An exposed tyrosine, followed by a second tyrosine and a glutamate, is the most distinctive feature of this site. It belongs to the Rieske subunit of the mitochondrial cytochrome b-c1 complex, and the binder is a nanobody. Every structure and every effect on binding described here was computed, by scoring the interfaces a structure prediction model proposed; nothing was measured. A swap was carried forward only when it was predicted to beat the reference, the best design so far.

Target sequence: MTFMWTGKPLFVRHRTEKEITAEQNIALSELRDPQHDKDRVTNPTWVIIIGVCTHLGCVPIANAGDYGGYYCPCHGSHYDASGRMRKGPAPLNLEVPYYEFPDEDTVIVG
Starting nanobody: EVQLVESGGGVVQPGGSLRLSCVASRIPFSRISFAWYRQTPGNQRDWLATIYSDGSTDYADSVKGRFTVSRDNAKNTVYLQMNSLRPEDTALYYCRDSRRSYWGQGTLVTVSS

In silico complex, binder last:
């Protein structure tokens, strides 16, 4: 799902148990910008990220690329299902905004 | 705007200790995980340690047993206690909010005899 928040795309992704396990098992040594998936989510089922490529600011395409996550078509950056940088020119992971879940069906961002 | 400011770096002899600080502003500090990284010229930033919002910690193998990360939620501050320092620990040290793509200026640690 894609929303607009503060003039930027906001990606909200529901993850399957297989996707969660795969991202939790990625070794930090494989990452250009090391972060555990645990550090990027409040509830592992939900990934909330700002859809602005950290290279030059293009909007990545969801459900694209070689890592089951996001693909920036401008210069070929590939992000995983945690929004972490895996391949291409971008230097950093996609940003996670501050957010909270007041209940199972609601998220407040900002 | 969220801001993280690292301090406490300096020059120390091998075997010595330093305590780095990272002060955060305008952040819901108690709900955020923080991590420490270091960087030498020409290399990628290396992850060192993470402290989660619940107080649990993870460490890179290269620093486990020598470095301790801690937090003081009342002061919005994260600490890195570095003991048994070695020349290879010489680097620029960065604190990072685990969710943000921001890097501060860092604090320089030099270990030399």

Numbering ran sequentially along each chain, not by an antibody scheme. The distinctive tyrosine was the target's Tyr98. In the starting model, the binder's Ile27, Pro28 and Ile32 (first binding loop, CDR1) and Arg100 (third loop, CDR3) packed against it. Salt bridges flanked it: binder Arg31 to target Glu100, and binder Arg96 to target Asp33.

The first round tested Arg100Tyr. In CDR3, Arg100 packed on the target's Glu95 and Tyr98, with a salt bridge to Glu95 and a hydrogen bond to Tyr98. Carrying Arg100Tyr, the complex with the target was predicted to be less stable than the reference, which stayed as it was. The model could not place the tyrosine reliably. In this version of the loop, losing the charge that paired with Glu95 was a possible cost.

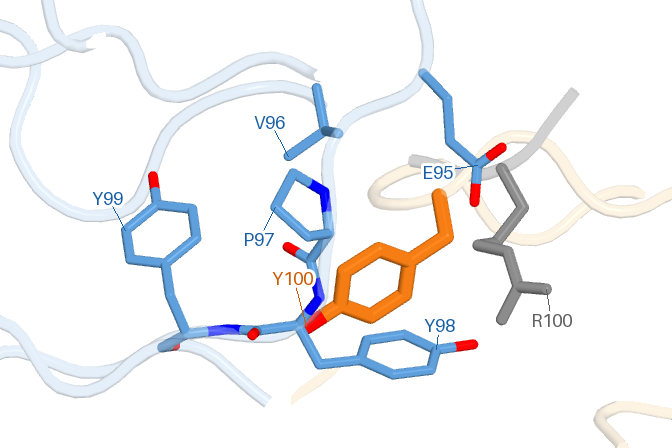
Close-up of Arg100Tyr laid onto the earlier design's pose, with the old side chain gray, the new one orange and the target's Glu95, Val96, Pro97, Tyr98 and Tyr99 blue. Each close-up shows one of several predicted models, with close polar atoms joined by dashes; the text goes by what most predictions agree on, which may be fewer bonds.

Next came Asp58Tyr, in CDR2, where the aspartate had no steady partner on the target. The Asp58Tyr variant's modelled grip on the target was no tighter or looser than before, and the reference stood. The tyrosine packed on the target's Leu28 and Pro34 and bonded to the backbone of Ser29, while binder Tyr37 gained a hydrogen bond to Asp33. The contacts don't explain why these additions brought no predicted gain.

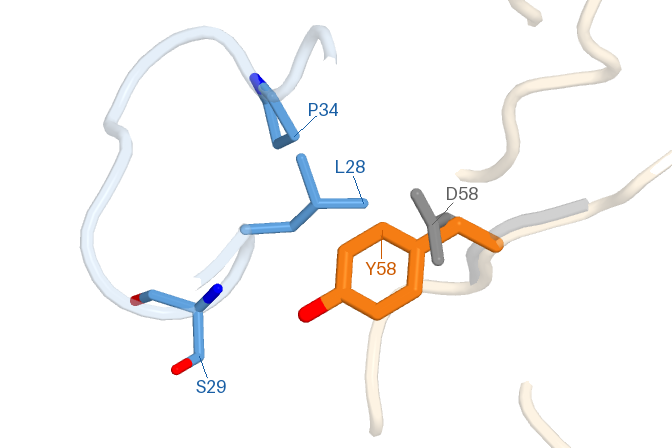
Close-up of Asp58Tyr, with the old binder laid onto the new pose and the target's Leu28, Ser29 and Pro34.

The following round combined Ile27Arg, Tyr52Leu, Arg96Leu and Asp97Ser. Ile27 packed on target Tyr98, Tyr52 (CDR2) on Lys38, and Arg96 on Gln35 while pairing with Asp33; Asp97 hydrogen-bonded to Tyr98. For this four-swap variant, binding to the target probably deteriorated, according to the model, and the reference was kept. None of the new side chains was placed with confidence. Leucine cannot pair with Asp33, which may have contributed, but the swaps were not separated.

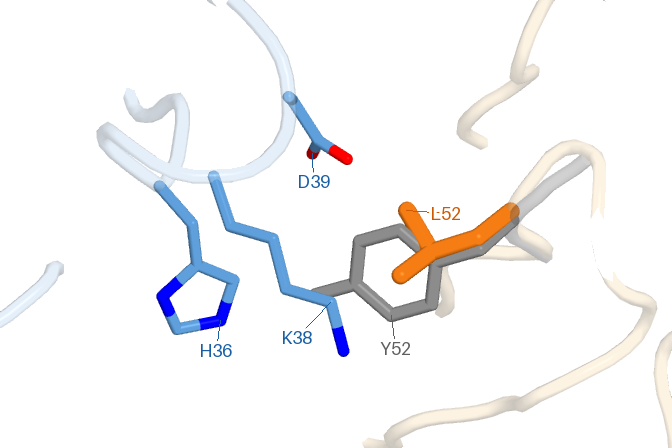
Close-up of Tyr52Leu laid onto the earlier design's pose, with the target's His36, Lys38 and Asp39.

Asp58Gly was then tried with Arg99Lys. Asp58 still lacked a steady contact; Arg99, in CDR3, hydrogen-bonded to target Thr42, packed on Val96 and shared a backbone-to-backbone bond with it. Logged Asp58Gly with Arg99Lys. Predicted affinity for the target: worsened. The reference was retained. Neither new residue had a dependable position. Lysine keeps arginine's positive charge, so charge loss at 99 cannot be the explanation.

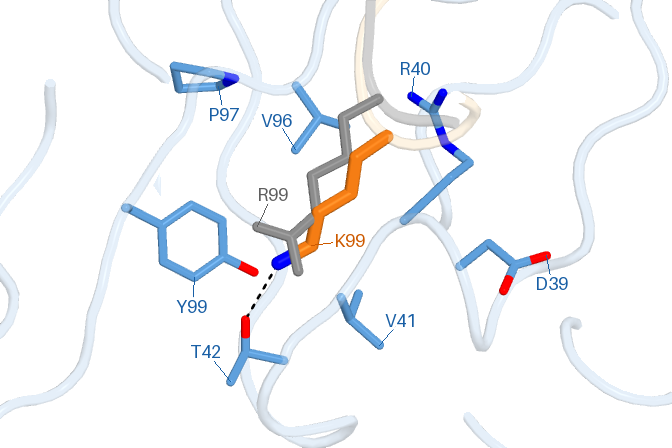
Close-up of Arg99Lys, with the target's Asp39, Arg40, Val41, Thr42, Val96, Pro97 and Tyr99.

Another round joined Ile32Val, Thr50Ile, Arg96Asn and Arg100Ala. Ile32 packed on target Tyr98, and Thr50 (CDR2) made only marginal contact with Asp39. Arg96 and Arg100 held their salt bridges to Asp33 and Glu95. Under this combined variant, interaction with the target was expected to be disfavoured, so nothing was carried forward. The new contacts could not be read reliably. Removing two positive charges facing two acids may have hurt, though no swap was isolated.

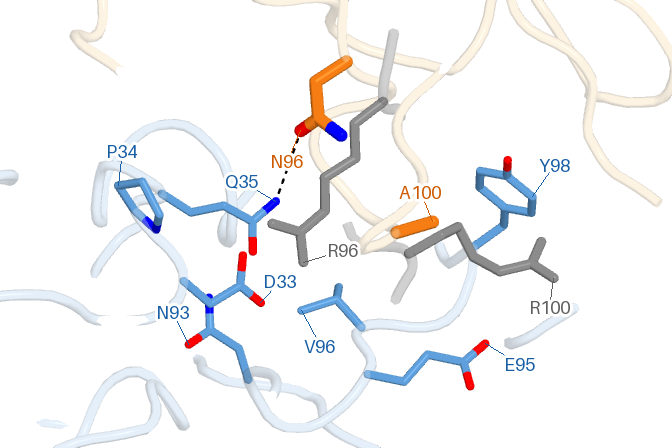
Close-up of Arg100Ala and Arg96Asn, with the target's Asp33, Pro34, Gln35, Asn93, Glu95, Val96 and Tyr98.

Arg31Leu, Asp58Ser, Arg100Phe and Ser101Arg followed together. Arg31 paired with target Glu100, Arg100 with Glu95, and Ser101 packed on Leu92; Asp58 had no steady contact. Carrying these four swaps, the complex with the target was predicted to be less stable than the reference, which remained. The model gave no trustworthy view of the replacements. Two acid-pairing arginines had become uncharged, a plausible but unisolated cause.

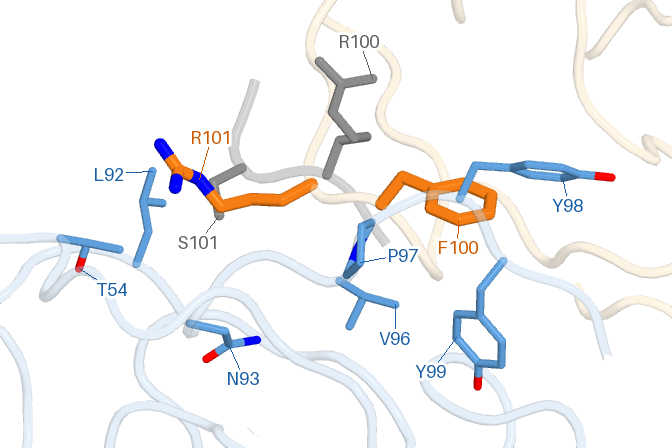
Close-up of Arg100Phe and Ser101Arg, with the target's Thr54, Leu92, Asn93, Val96, Pro97, Tyr98 and Tyr99.

Thr50Tyr was tested alone. The threonine lay at the edge of contact with target Asp39. The Thr50Tyr variant's predicted grip on the target was looser than before, and the reference held. The tyrosine's position was uncertain; its much greater bulk may have been hard to accommodate there.

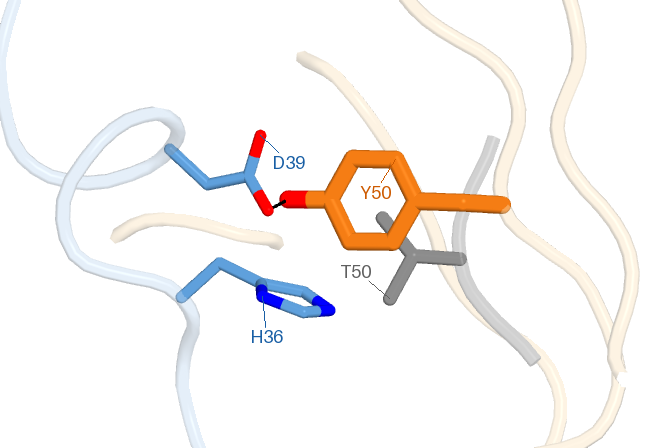
Close-up of Thr50Tyr, with the target's His36 and Asp39.

Tyr52Glu and Arg96Lys came next. Tyr52 packed on target Lys38, while Arg96 paired with Asp33 and packed on Gln35. For this double variant, binding to the target probably deteriorated, again by prediction, leaving the reference unchanged. No reliable new contacts emerged. Glutamate could in principle attract Lys38, and lysine preserved the charge at 96, so simple charge matching did not account for the result.

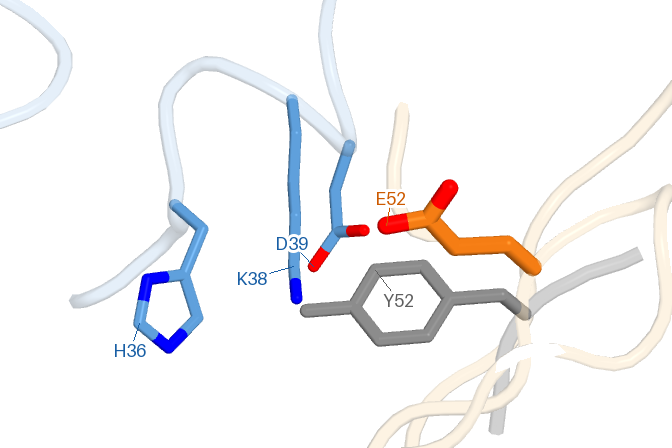
Close-up of Tyr52Glu, with the target's His36, Lys38 and Asp39.

A milder pair was Thr50Ser with Ser101Ala. Thr50 had its marginal contact with target Asp39, and Ser101 packed on Leu92. Logged Thr50Ser with Ser101Ala. Predicted affinity for the target: maintained. The reference was not replaced. Ser50 hydrogen-bonded to Asp39, and Ala101 still packed on Leu92. Elsewhere, binder Gln44 bonded to the backbone of Leu31, Trp47 packed on His36, and Arg99 packed on Tyr98. Both swaps kept the side chains small, which may be why little changed overall.

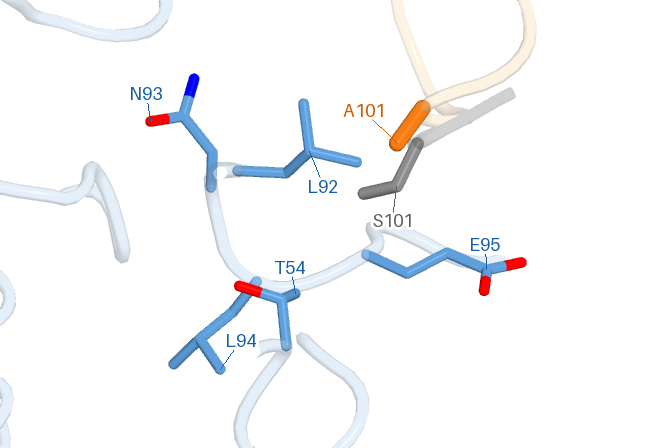
Close-up of Ser101Ala, with the target's Thr54, Leu92, Asn93, Leu94 and Glu95.

Tyr52Gln, Ser56Gln, Arg96Glu and Arg99Tyr made up the next set. Tyr52 packed on target Lys38, Arg96 paired with Asp33, and Arg99 contacted Thr42 and Val96; Ser56 (CDR2) had no steady contact. Under this variant, interaction with the target was expected to be disfavoured, and the reference persisted. The altered side chains could not be placed securely. Arg96Glu set a negative charge against Asp33, a likely penalty, but the other three swaps remained confounded with it.

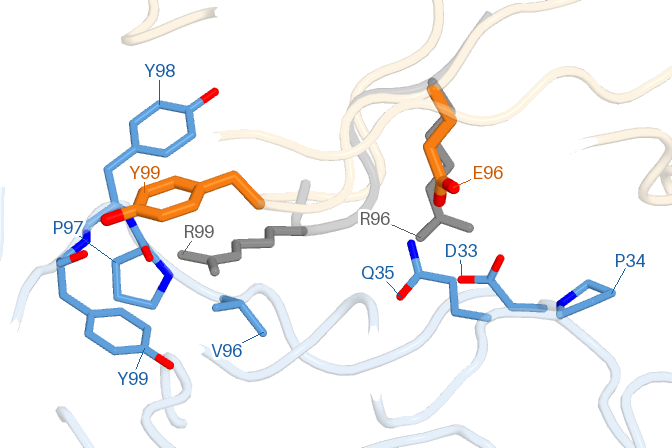
Close-up of Arg99Tyr and Arg96Glu laid onto the earlier design's pose, with the target's Asp33, Pro34, Gln35, Val96, Pro97, Tyr98 and Tyr99.

Arg99Ser was tried by itself, replacing the arginine that touched target Thr42 and Val96. Carrying Arg99Ser, the complex with the target was predicted to be more stable than the reference, so Ser99 was carried forward. It kept the backbone bond with Val96 and packed on Tyr98. The pose shifted: binder Arg31 bonded to the backbone of Gly110, and Tyr37 packed on Leu28 and bonded to the backbone of His36, while Asp97 lost its bond to Tyr98. Removing the positive charge at 99 may have helped, though the shift blurs the cause.

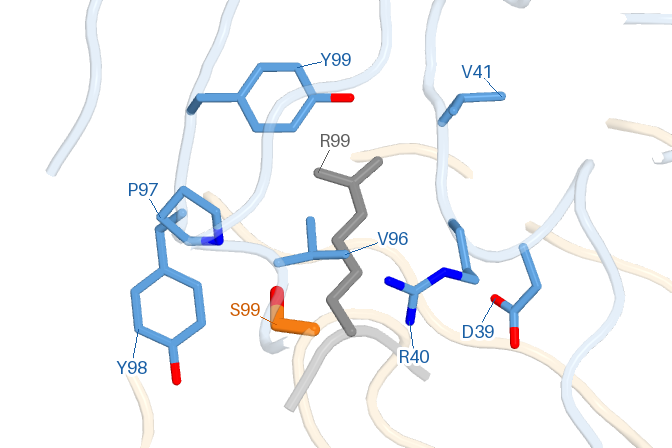
Close-up of Arg99Ser, with the target's Asp39, Arg40, Val41, Val96, Pro97, Tyr98 and Tyr99.

From that reference came Pro28Thr, Asp58Ser, Ser99Arg and Arg100Phe. Pro28 packed on target Tyr98, Asp58 now formed a salt bridge with Lys38, Ser99 held Val96 and Tyr98, and Arg100 paired with Glu95. The four-swap variant's modelled grip on the target was looser than before; Ser99 and its companions stayed. The new arrangement was unresolved. Two salt bridges were put at risk by uncharged replacements, which may have mattered, but no single swap can be blamed.

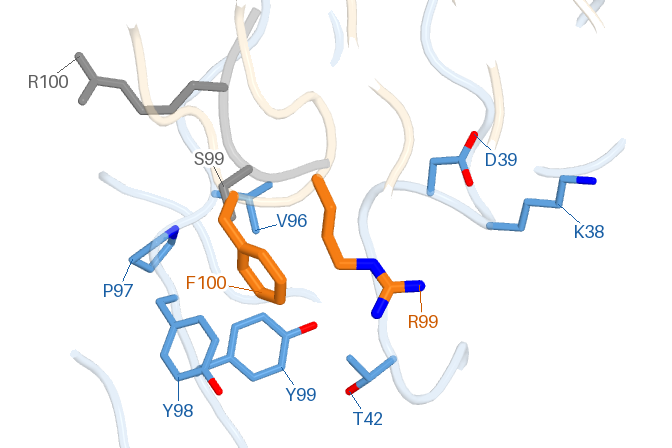
Close-up of Ser99Arg and Arg100Phe, with the target's Lys38, Asp39, Thr42, Val96, Pro97, Tyr98 and Tyr99.

Ser98Trp and Ser99Thr altered neighbouring CDR3 positions. Ser98 made a backbone bond to target Gln35 and both packed on and hydrogen-bonded to Asp39; Ser99 held Val96 and Tyr98. For this variant, binding to the target probably deteriorated, by a large predicted margin, and the reference stood. Neither side chain had a dependable pose. Tryptophan is far bulkier than serine, a possible source of strain, though Ser99Thr was not tested separately.

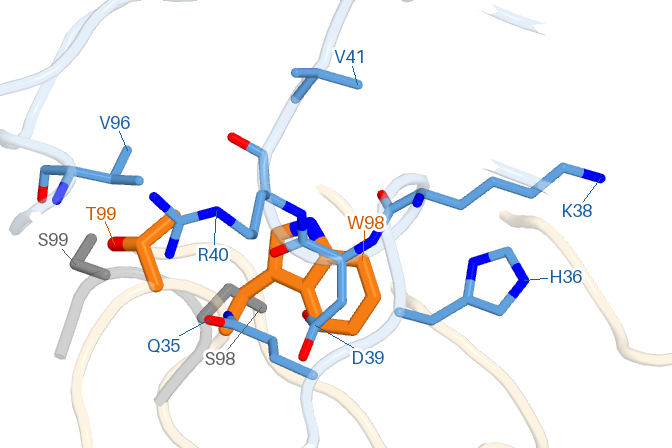
Close-up of Ser98Trp and Ser99Thr laid onto the earlier design's pose, with the target's Gln35, His36, Lys38, Asp39, Arg40, Val41 and Val96.

Ile32Thr, Ser33Ile, Thr50Ser and Ser99Phe were combined next. Ile32 and Ser99 packed on target Tyr98, Ser99 also holding Val96; Ser33 (CDR1) was marginal to Thr42, and Thr50 to Lys38 and Asp39. Logged the four swaps. Predicted affinity for the target: improved, by a large margin. All four entered the reference. Phe99 packed on Arg40, Thr42, Val96, Tyr98 and Tyr99, Ile33 on Asp39, and Ser50 hydrogen-bonded to Asp39; Thr32 contacted Tyr98 only weakly. The pose moved again, and Tyr37 exchanged several contacts for a bond to the backbone of Pro34. Phenylalanine's broad aromatic surface plausibly contributed, but the gain belonged to the set.

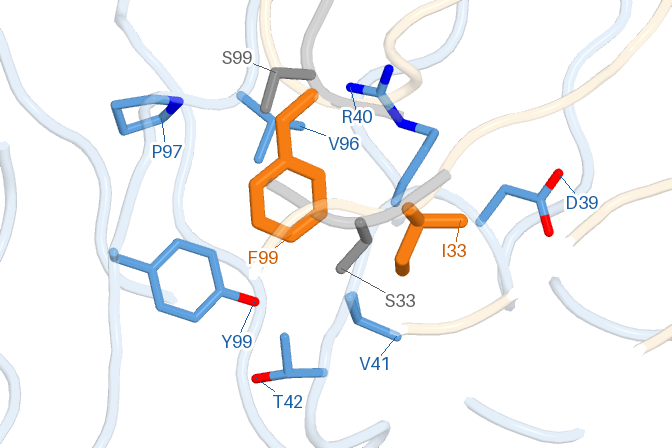
Close-up of Ser99Phe and Ser33Ile, with the target's Asp39, Arg40, Val41, Thr42, Val96, Pro97 and Tyr99.

Thr32Ile, Asp54Arg, Phe99Arg and Arg100Phe followed. Thr32 was weakly placed near target Tyr98, Asp54 (CDR2) had no steady contact, and Phe99 covered its five residues. Arg100 packed on Glu95, Pro97 and Tyr98, paired with Glu95 and shared a backbone bond with Val96. Under this variant, interaction with the target was expected to be strongly disfavoured, and the reference was kept. Ile32 packed on Tyr98 and Arg54 paired with Glu100, but Arg31 lost Glu100, Arg99 reached only Tyr98, and Phe100 found no steady contact. Losing Phe99's aromatic surface may have outweighed the new salt bridge.

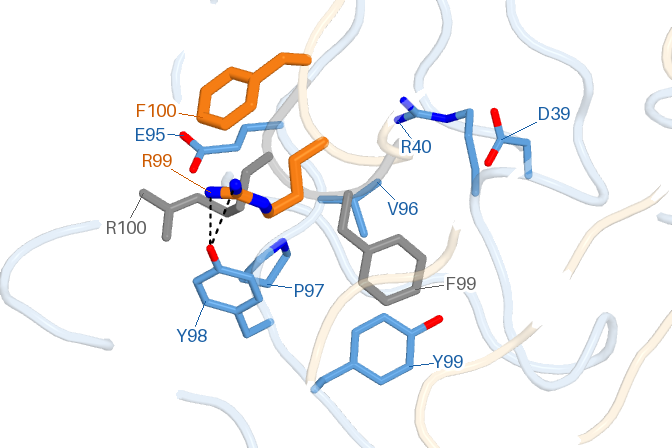
Close-up of Phe99Arg and Arg100Phe, with the target's Asp39, Arg40, Glu95, Val96, Pro97, Tyr98 and Tyr99.

Ser53Leu, in CDR2, was paired with Arg100Gly. Ser53 had no steady contact; Arg100 still had its salt bridge to target Glu95 and backbone bond with Val96. Carrying both swaps, the complex with the target was predicted to be more stable than the reference, and both were carried forward. Leu53 packed on Thr42, Gly100 kept the backbone bond, Asp58 paired with Lys38, and Phe99 added Val41 and Pro97. Leucine's larger nonpolar surface may have helped, while the loss at 100 was evidently tolerable in this combination.

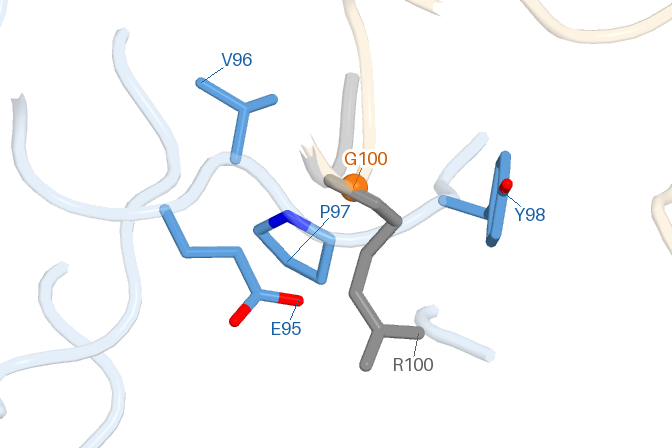
Close-up of Arg100Gly, with the target's Glu95, Val96, Pro97 and Tyr98.

Ser98Val and Tyr102Phe were then tried in CDR3. Ser98 made a backbone bond to target Gln35 and packed on Asp39, while Tyr102 packed on Tyr98. The double variant's predicted grip on the target was much looser than before, so the reference remained. Val98 kept only the Asp39 packing, Phe102 sat more loosely by Tyr98, Gln44 lost its bond to the backbone of Arg32, and Phe99 lost Pro97. Two polar side chains had become nonpolar, a possible factor, yet these modest losses don't fully explain so large a drop.

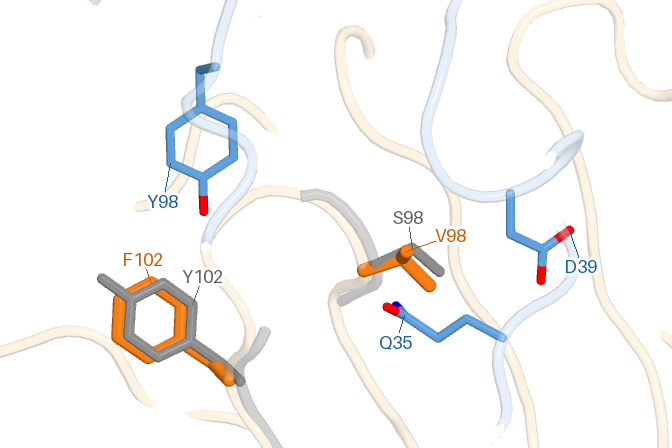
Close-up of Ser98Val and Tyr102Phe, with the target's Gln35, Asp39 and Tyr98.

Ser50Thr was joined with Phe99Arg. Ser50 hydrogen-bonded to target Asp39, and Phe99 packed across Arg40, Val41, Thr42, Val96, Pro97, Tyr98 and Tyr99. For this variant, binding to the target probably deteriorated, with a large predicted loss, and the reference was unchanged. Neither replacement was placed reliably. Arginine at 99 would bring a positive charge towards Arg40 and remove the aromatic ring, a likely cost, though Ser50Thr was not isolated.

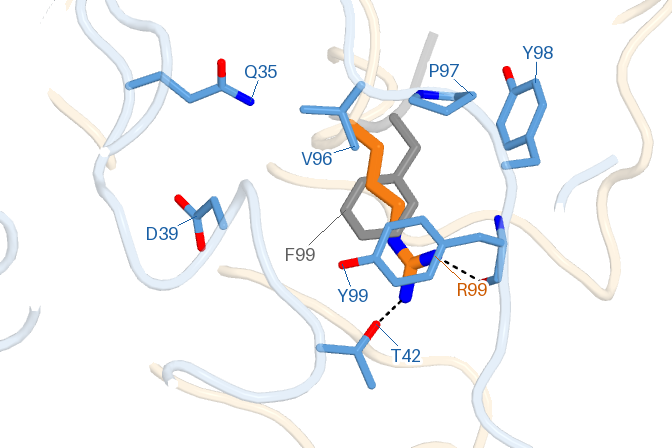
Close-up of Phe99Arg, with the target's Gln35, Asp39, Thr42, Val96, Pro97, Tyr98 and Tyr99.

The overall best was therefore the reference with Thr32, Ile33, Ser50, Leu53, Phe99 and Gly100, predicted to bind far better than the start.

Best design: EVQLVESGGGVVQPGGSLRLSCVASRIPFSRTIFAWYRQTPGNQRDWLASIYLDGSTDYADSVKGRFTVSRDNAKNTVYLQMNSLRPEDTALYYCRDSFGSYWGQGTLVTVSS

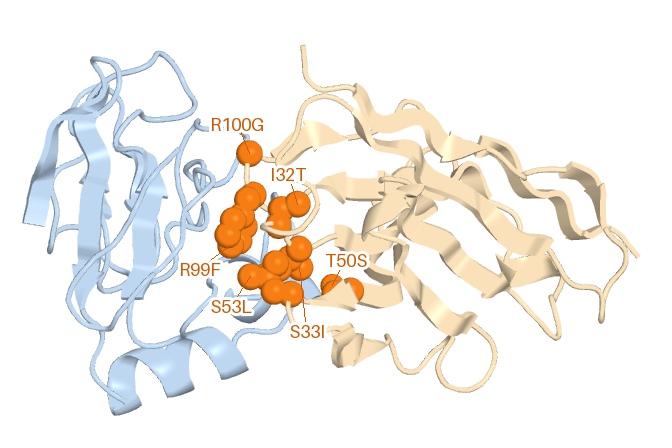
The whole final complex, with the target pale blue, the binder pale orange and the side chains that differ from the start shown as orange spheres.

Taken together, the predictions favored an aromatic anchor at binder position 99, where Phe99 spanned target residues Arg40 to Thr42 and Val96 to Tyr99. Serine there beat arginine when tested alone; returning to arginine lost each time, always alongside other swaps. Tyrosine at 99 was tried only in a losing set, so it remains unresolved. Around this anchor, the predictions favored Ile27, Pro28 and Tyr102 against Tyr98, and positive charge opposite the acids: Arg31 for Glu100 and Arg96 for Asp33. Every replacement of Arg96, even lysine, lost in company.

Small side chains were favored at 50 and 98, near Asp39: tyrosine at 50 lost on its own, while tryptophan and valine at 98 lost in pairs. Tyr52 and Asp58 suited Lys38 in the best model, though tyrosine at 58 had matched aspartate in the starting design. Leu53 added contact with Thr42, its benefit not separated from that of Gly100. Position 100 depended on context: tyrosine lost alone beside Arg99, yet glycine was accepted beside Phe99. The predictions advise against acid facing Asp33, arginine at 99 and bulk at 50 or 98.